User: The target is a DUF4145 domain-containing protein from Mesorhizobium: MRESRPFYRVFTVMRYEAAVQQIEAAIAAFHAGQFAVTITLAGAAEDMAPGKASGLWASIRDNPNRLVAENKAWVNRLNETRNWLKHDRAEDTRALVAFEAGVFILRAMDKWEPWTPPMIAFHDLWLSSPKLMRPEDYSPEVEE

The starting minibinder is: MNVEEFEELLVKNVSSAKPKDREKIAKEIVKEFIRQLEEAGDPDLEFSSSFAVVFMVVLLNFAEKADKRAKAQ

A model of the two together, with the target as the first chain:
């Protein structure tokens, strides 16, 4: 094997570190009300992980209580906003909600362990303050 | 029951239930919520039921993760 020395500085990152960077940035964007950024970064971190037979995404995808009978239609509904943000689509506008953005963060977090303190705090936020996930009760442009 | 009441009821009952009972309790609450939406003639039942199912699954996953972290001590 031949050694190569770069002529420029490199910043080496493990996949876990890169995924966590995106998740933590998505959490910050969530609190700033930047849900397009949130969904894009969380979706990217989720896609970096190998598929799992179990976990949050599998539990949502395979849930027997869904009313959407066709699996492809159900999966498309769950991923529609992420795909709209990534690809050419006919619709020029899309309604974004905090709940959906938060679910994308949680989908990504479930695929990457261990959780960092910001990730743990976000997970605990869902258990203690479900109102923060509702659009009408969350005002990202108003700082406390 | 409205969405806010559904969310609060589900969180309260899942948080206070023993692990073995959480899924059963959550499913009963979601089923009743969907039934009420259907009776009231909810204009987009597929969307509303999808929200309820996703919220339930997220909440049950939360509880499971919290249990696993406590056991890892």
């Amino acid at each position: 094997m031949r050694e190569s020395r770069p002529f420029y500085r490199v910043f080496t990152v493990m996949r876990y570190e890169a995924a966590v960077q995106q998740i933590e940035a998505a959490i910050a964007a969530f609190h700033a009300g930047q849900f397009a950024v949130t969904i894009t970064l969380a979706g990217a971190a989720e896609d970096m992980a190998p598929g799992k037979a179990s976990g949050l995404w599998a539990s949502i995808r395979d849930n027997p209580n869904r009313l959407v009978a066709e699996n492809k239609a159900w999966v498309n509904r769950l991923n529609e906003t992420r795909n709209w943000l990534k690809h050419d689509r006919a619709e020029d506008t899309r309604a974004l909600v905090a709940f959906e953005a938060g679910v994308f963060i949680l989908r990504a977090m479930d695929k990457w362990e261990p959780w960092t303190p910001p990730m743990i705090a976000f997970h605990d936020l869902w258990l203690s303050s479900p109102k923060l996930m509702r659009p009408e009760d969350y005002s990202p442009e108003v700082e406390e | 029951m409205n969405v806010e009441e559904f969310e609060e009821l589900l969180v309260k009952n899942v948080s206070s239930a023993k692990p073995k009972d959480r899924e059963k309790i959550a499913k009963e609450i979601v089923k009743e919520f969907i039934r009420q939406l259907e009776e009231a003639g909810d204009p987009d039942l597929e969307f509303s039921s999808s929200f309820a199912v996703v919220f339930m699954v997220v909440l049950l996953n939360f509880a499971e993760k919290a249990d696993k972290r406590a056991k890892a001590q």

Every structure and outcome here is predicted, and nothing is measured.

The first candidate changes the binder from V to Y at position 54, where valine rests against target I60, F99 and V103. True or false: this is predicted to favor binding.

Expert: False; it is predicted to disfavor binding. No reliable bound arrangement emerges, perhaps because tyrosine is too large for this hydrophobic patch. The starting design remains the reference, the best so far, on which each candidate is built.

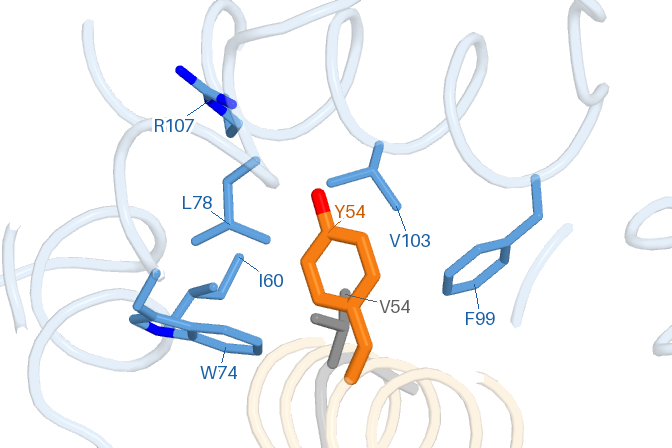
V to Y at position 54 near target I60, F99 and V103, with the old side chain gray, the new one orange and target residues blue. Each close-up shows one of several predicted models, with close polar atoms joined by dashes; the text goes by what most predictions agree on, which may be fewer bonds.

User: Which way does predicted binding move with E to R at position 8, which has no steady target contact, plus V to W at position 54?

Expert: Sharply downward, again without a trustworthy placement. Tryptophan probably overcrowds the valine's site, though the two mutations are not separated.

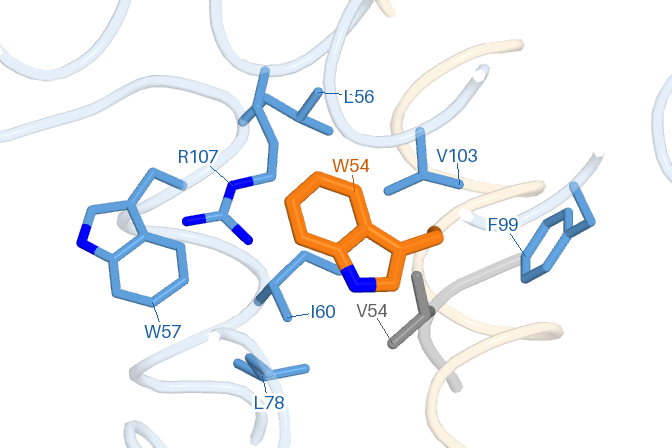
V to W at position 54, near target I60, F99 and V103.

User: Binder F62 sits against target L106, H123, W126 and L127. Does F to L at position 62 lose or gain affinity?

Expert: It gains a great deal of predicted affinity and becomes the reference. Leucine keeps those neighbors and adds a backbone hydrogen bond to target H123, while binder V58 reaches target V103. The smaller side chain may let the binder's third helix settle more snugly.

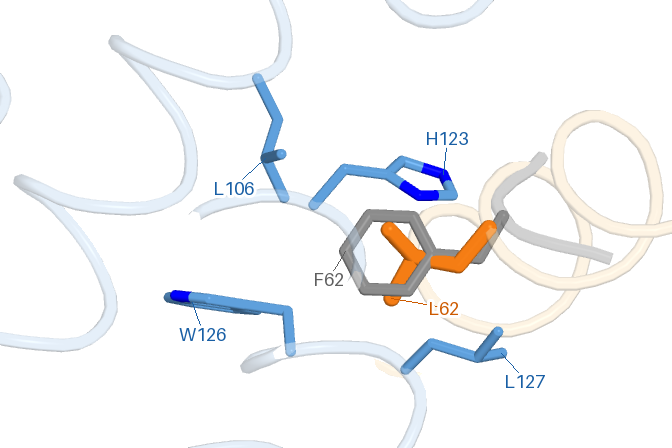
F to L at position 62, among target L106, H123, W126 and L127.

User: In this reference, binder E4 in the first helix has no steady target contact. Does E to D at position 4 improve affinity?

Expert: No, predicted affinity is steady, so E4 stays. Aspartate forms a salt bridge with target R134 but lies near target E136, so attraction and repulsion may cancel.

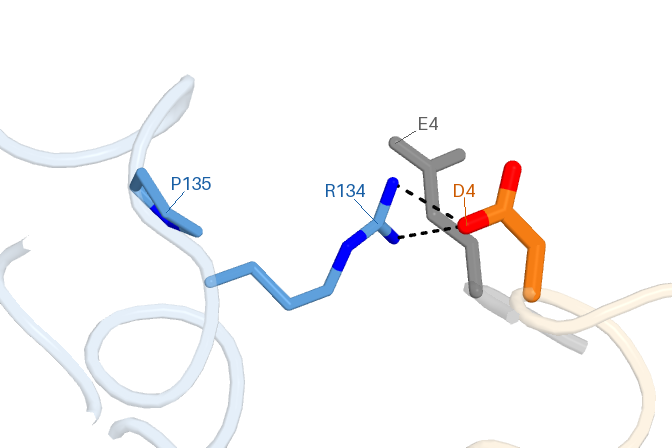
E to D at position 4, beside target R134 and P135.

User: Binder V57 touches target S59, I60 and N63. True or false: V to I at position 57 would favor binding.

Expert: False; it is predicted to disfavor binding strongly. Isoleucine keeps those partners, but binder S49 loses target L67 and binder V58 loses target V103. The extra carbon may push the helix out of position.

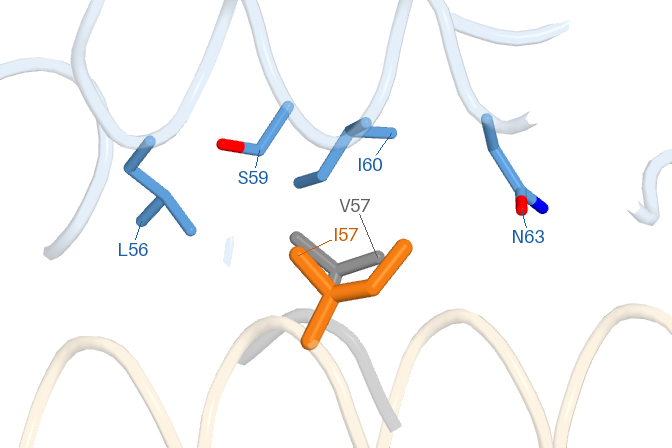
V to I at position 57, near target S59, I60 and N63.

User: Which way does binding go with L to I at position 62, where leucine meets target L106, H123, W126 and L127?

Expert: Downward: modelled binding deteriorates. Isoleucine loses target L106 and the hydrogen bond to target H123. Branching next to the backbone probably gives it an unsuitable shape for this pocket.

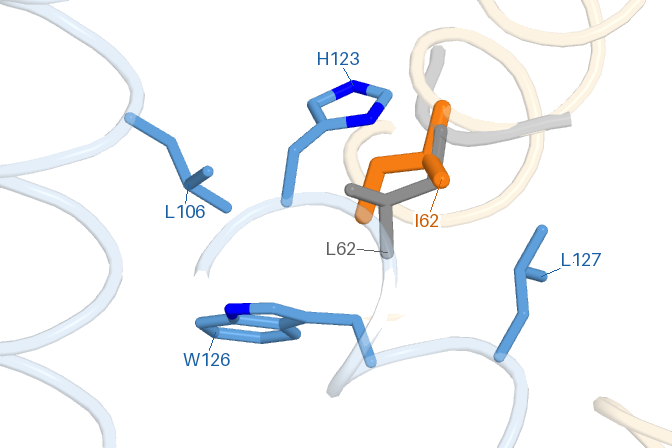
L to I at position 62, among target L106, H123, W126 and L127.

User: Binder E7 only grazes target L132. Does E to F at position 7 lose or gain affinity?

Expert: It loses predicted affinity. The ring reaches target M133, but binder L45 and V53 lose target L67 and W74, respectively. Accommodating so bulky a group may shift the binder.

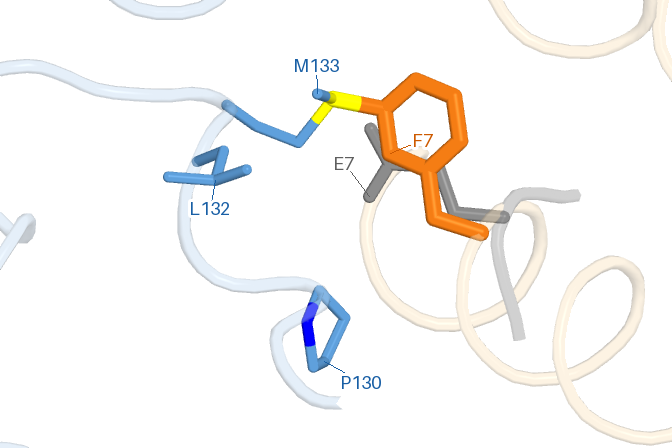
E to F at position 7, near target P130, L132 and M133.

User: Binder V30, in the second helix, brushes target N65. Does V to Q at position 30 improve affinity?

Expert: No, computed affinity holds level, and the reference stands. Glutamine hydrogen-bonds to target N65, but binder V53 loses that residue and binder V57 loses target N63, possibly an even trade.

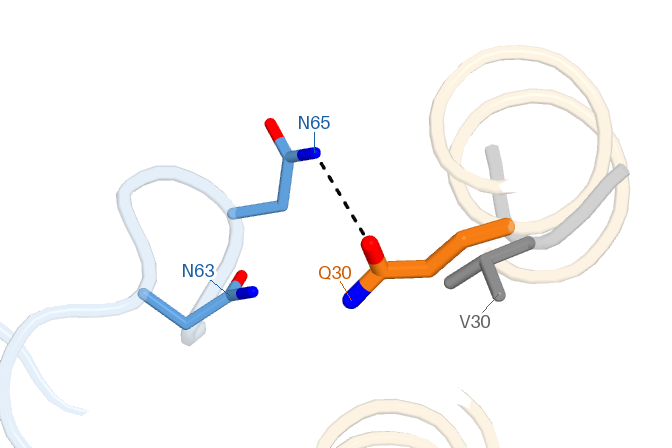
V to Q at position 30, beside target N63 and N65.

User: Binder E7 skims target L132, and binder F55 lies against target F99 and P130. True or false: E to I at position 7 with F to L at position 55 would favor binding.

Expert: True, by prediction, and both mutations enter the reference. Binder I7 meets target M133 and R134, binder L55 meets target F99 and M133, and binder F51 gains target M133 and P135. Aliphatic side chains seem to fit well around this target loop, though neither mutation can be credited alone.

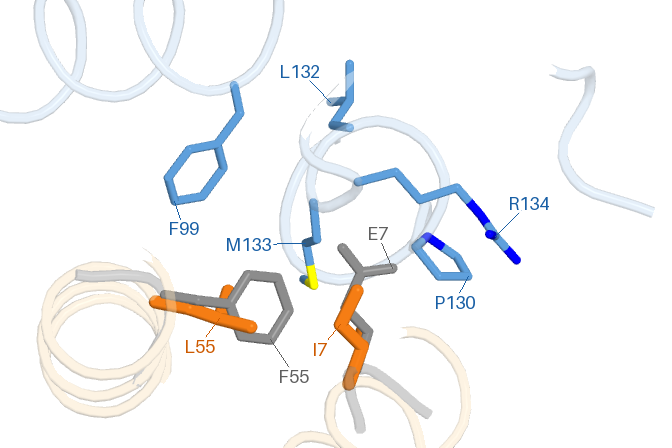
E to I at position 7 and F to L at position 55, near target F99, M133 and R134.

User: Binder E4 now forms a salt bridge with target R134, and binder V53 touches target N63, N65 and W74. Which way does binding move with E to K at position 4 plus V to F at position 53?

Expert: Steeply downward in the predictions. Lysine has no steady partner, and phenylalanine keeps only target N65. The lost salt bridge, an oversized ring or both could be responsible.

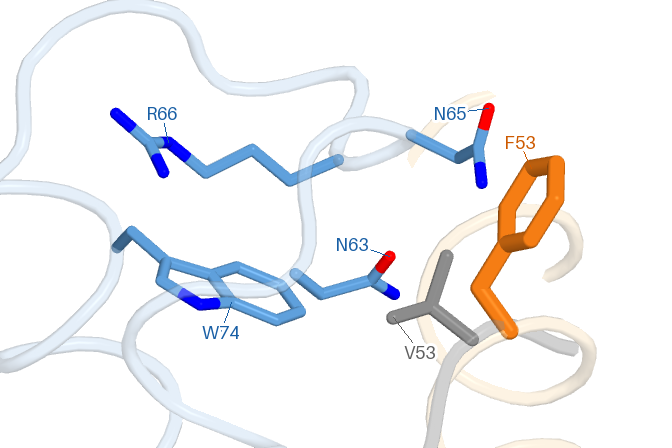
V to F at position 53, near target N63, N65 and W74.

User: Binder V11 contacts target M133, while binder M56 just reaches target N63 and N65. Does V to I at position 11 with M to V at position 56 lose or gain affinity?

Expert: It is expected to lose affinity. Isoleucine keeps target M133, but binder F51 loses it, and the new valine has no steady contact. Crowding near the loop or valine's weaker helix preference might contribute.

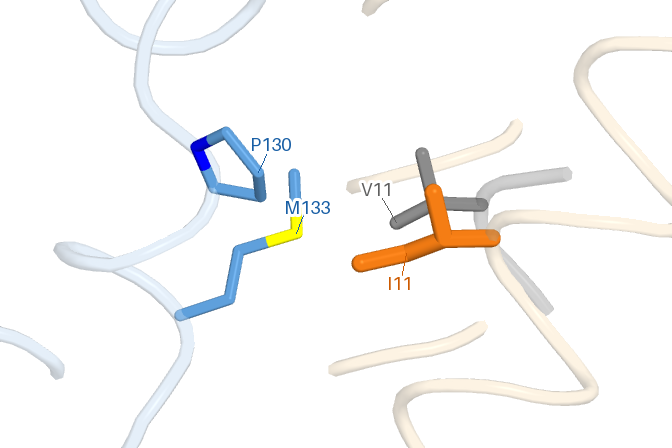
V to I at position 11, beside target P130 and M133.

User: Binder A63 makes no lasting target contact. Does A to L at position 63 improve affinity?

Expert: Yes, predicted affinity improves, making this the reference. Leucine reaches target L127, probably extending the hydrophobic patch beside binder L62, although binder L59 loses target M133.

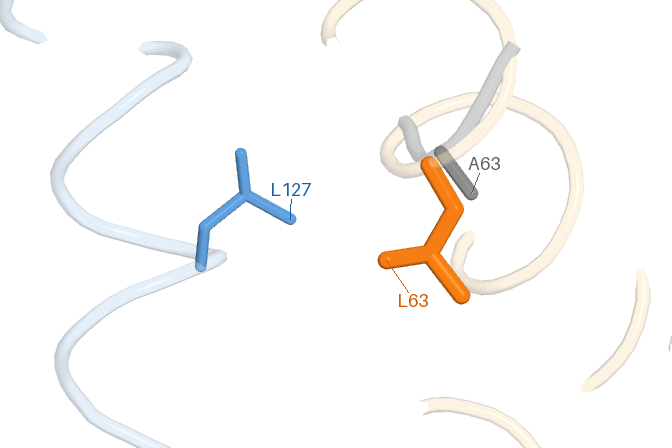
A to L at position 63, beside target L127.

User: Binder F51 nestles against target F99, M133, R134 and P135. True or false: F to Y at position 51 would favor binding.

Expert: False; modelled binding is about the same, so F51 stays. Tyrosine keeps target F99 and P135 and hydrogen-bonds to the backbone of target M133. That may merely offset its lost packing against target M133 and R134.

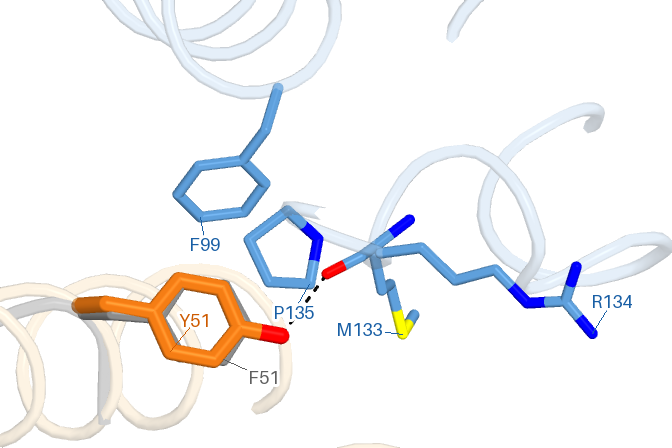
F to Y at position 51, among target F99, M133, R134 and P135.

User: Binder V57 now touches target S59 and I60. Which way does binding shift with V to A at position 57?

Expert: In neither direction, by prediction, and valine is kept. Alanine holds both contacts, suggesting that a smaller side chain suffices. Elsewhere, binder K27 and V30 gain target N65, while binder L63 loses target L127.

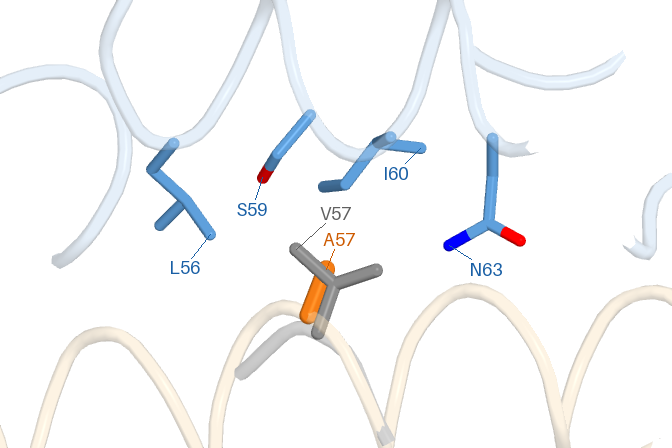
V to A at position 57, near target S59 and I60.

User: Binder E46 forms a salt bridge with target R77. Binder K65 pairs with target D110 and E113 and leans on target W115 and H123. Does E to R at position 46 with K to N at position 65 lose or gain affinity?

Expert: Neither gain nor loss is predicted, so the reference stands. Those salt bridges vanish and arginine sits against the like-charged target R77, while asparagine keeps target W115 and H123. The contacts do not explain why this costs so little.

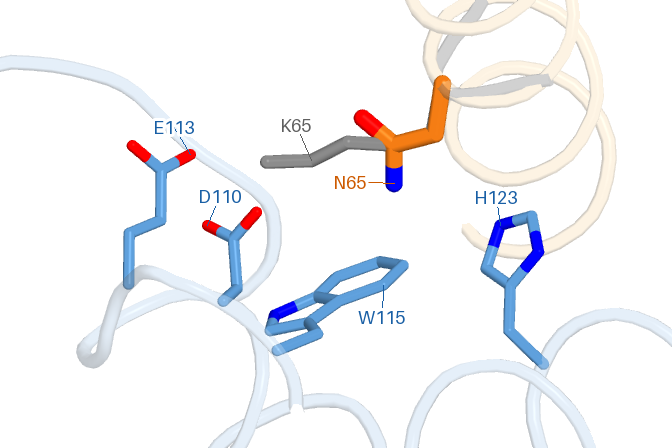
K to N at position 65, near target D110, E113, W115 and H123.

User: Binder E38 lightly touches target L67, and binder V57 rests on target S59 and I60. Does E to K at position 38 with V to P at position 57 improve affinity?

Expert: No, expected affinity is steady, and neither is kept. Lysine stays at the margin, and proline retains valine's partners. Proline usually strains a helix, but its compactness and new backbone hydrogen bonds from binder K27 and V53 to the target may compensate.

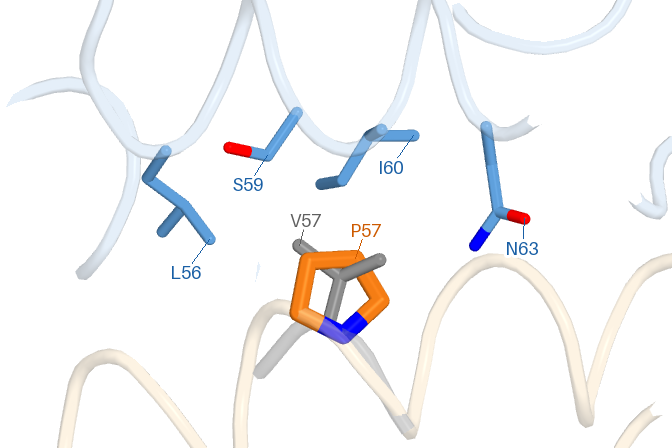
V to P at position 57, near target S59, I60 and N63.

User: Which design ranks best overall?

Expert: The one carrying E to I at position 7, F to L at positions 55 and 62, and A to L at position 63. It has a confidently modelled interface and is predicted to bind far better than the start: MNVEEFIELLVKNVSSAKPKDREKIAKEIVKEFIRQLEEAGDPDLEFSSSFAVVLMVVLLNLLEKADKRAKAQ

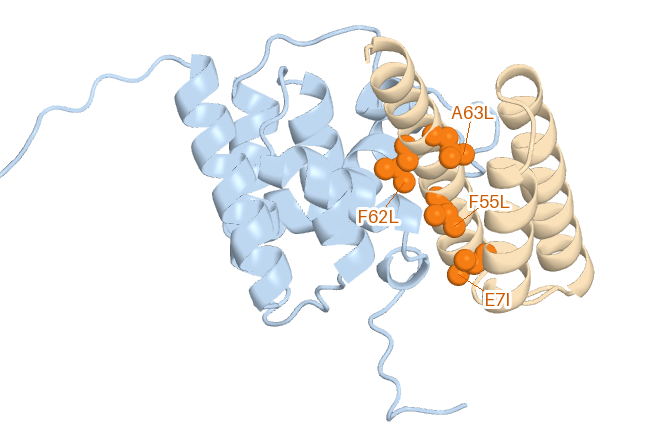
The final complex, with the target pale blue, the binder pale orange and side chains that differ from the start as orange spheres.

User: What does this target want from a binder?

Expert: The predictions favor a helix lined with modestly sized hydrophobic side chains: binder V54 against target I60, F99 and V103, binder L62 among target L106, H123, W126 and L127, and binder L63 beside target L127. Around the target's M133 loop, they favor binder I7 and L55 together, with either F or Y at 51.

They disfavor large rings at binder positions 7 and 54, F or I at 62, and I at 57, where smaller residues are tolerated. The binder combinations K4 with F53 and I11 with V56 also fare poorly. New polar contacts at binder positions 4, 30 and 51 bring no predicted gain, and the salt bridges at 46 and 65 appear dispensable, so hydrophobic fit seems to matter most.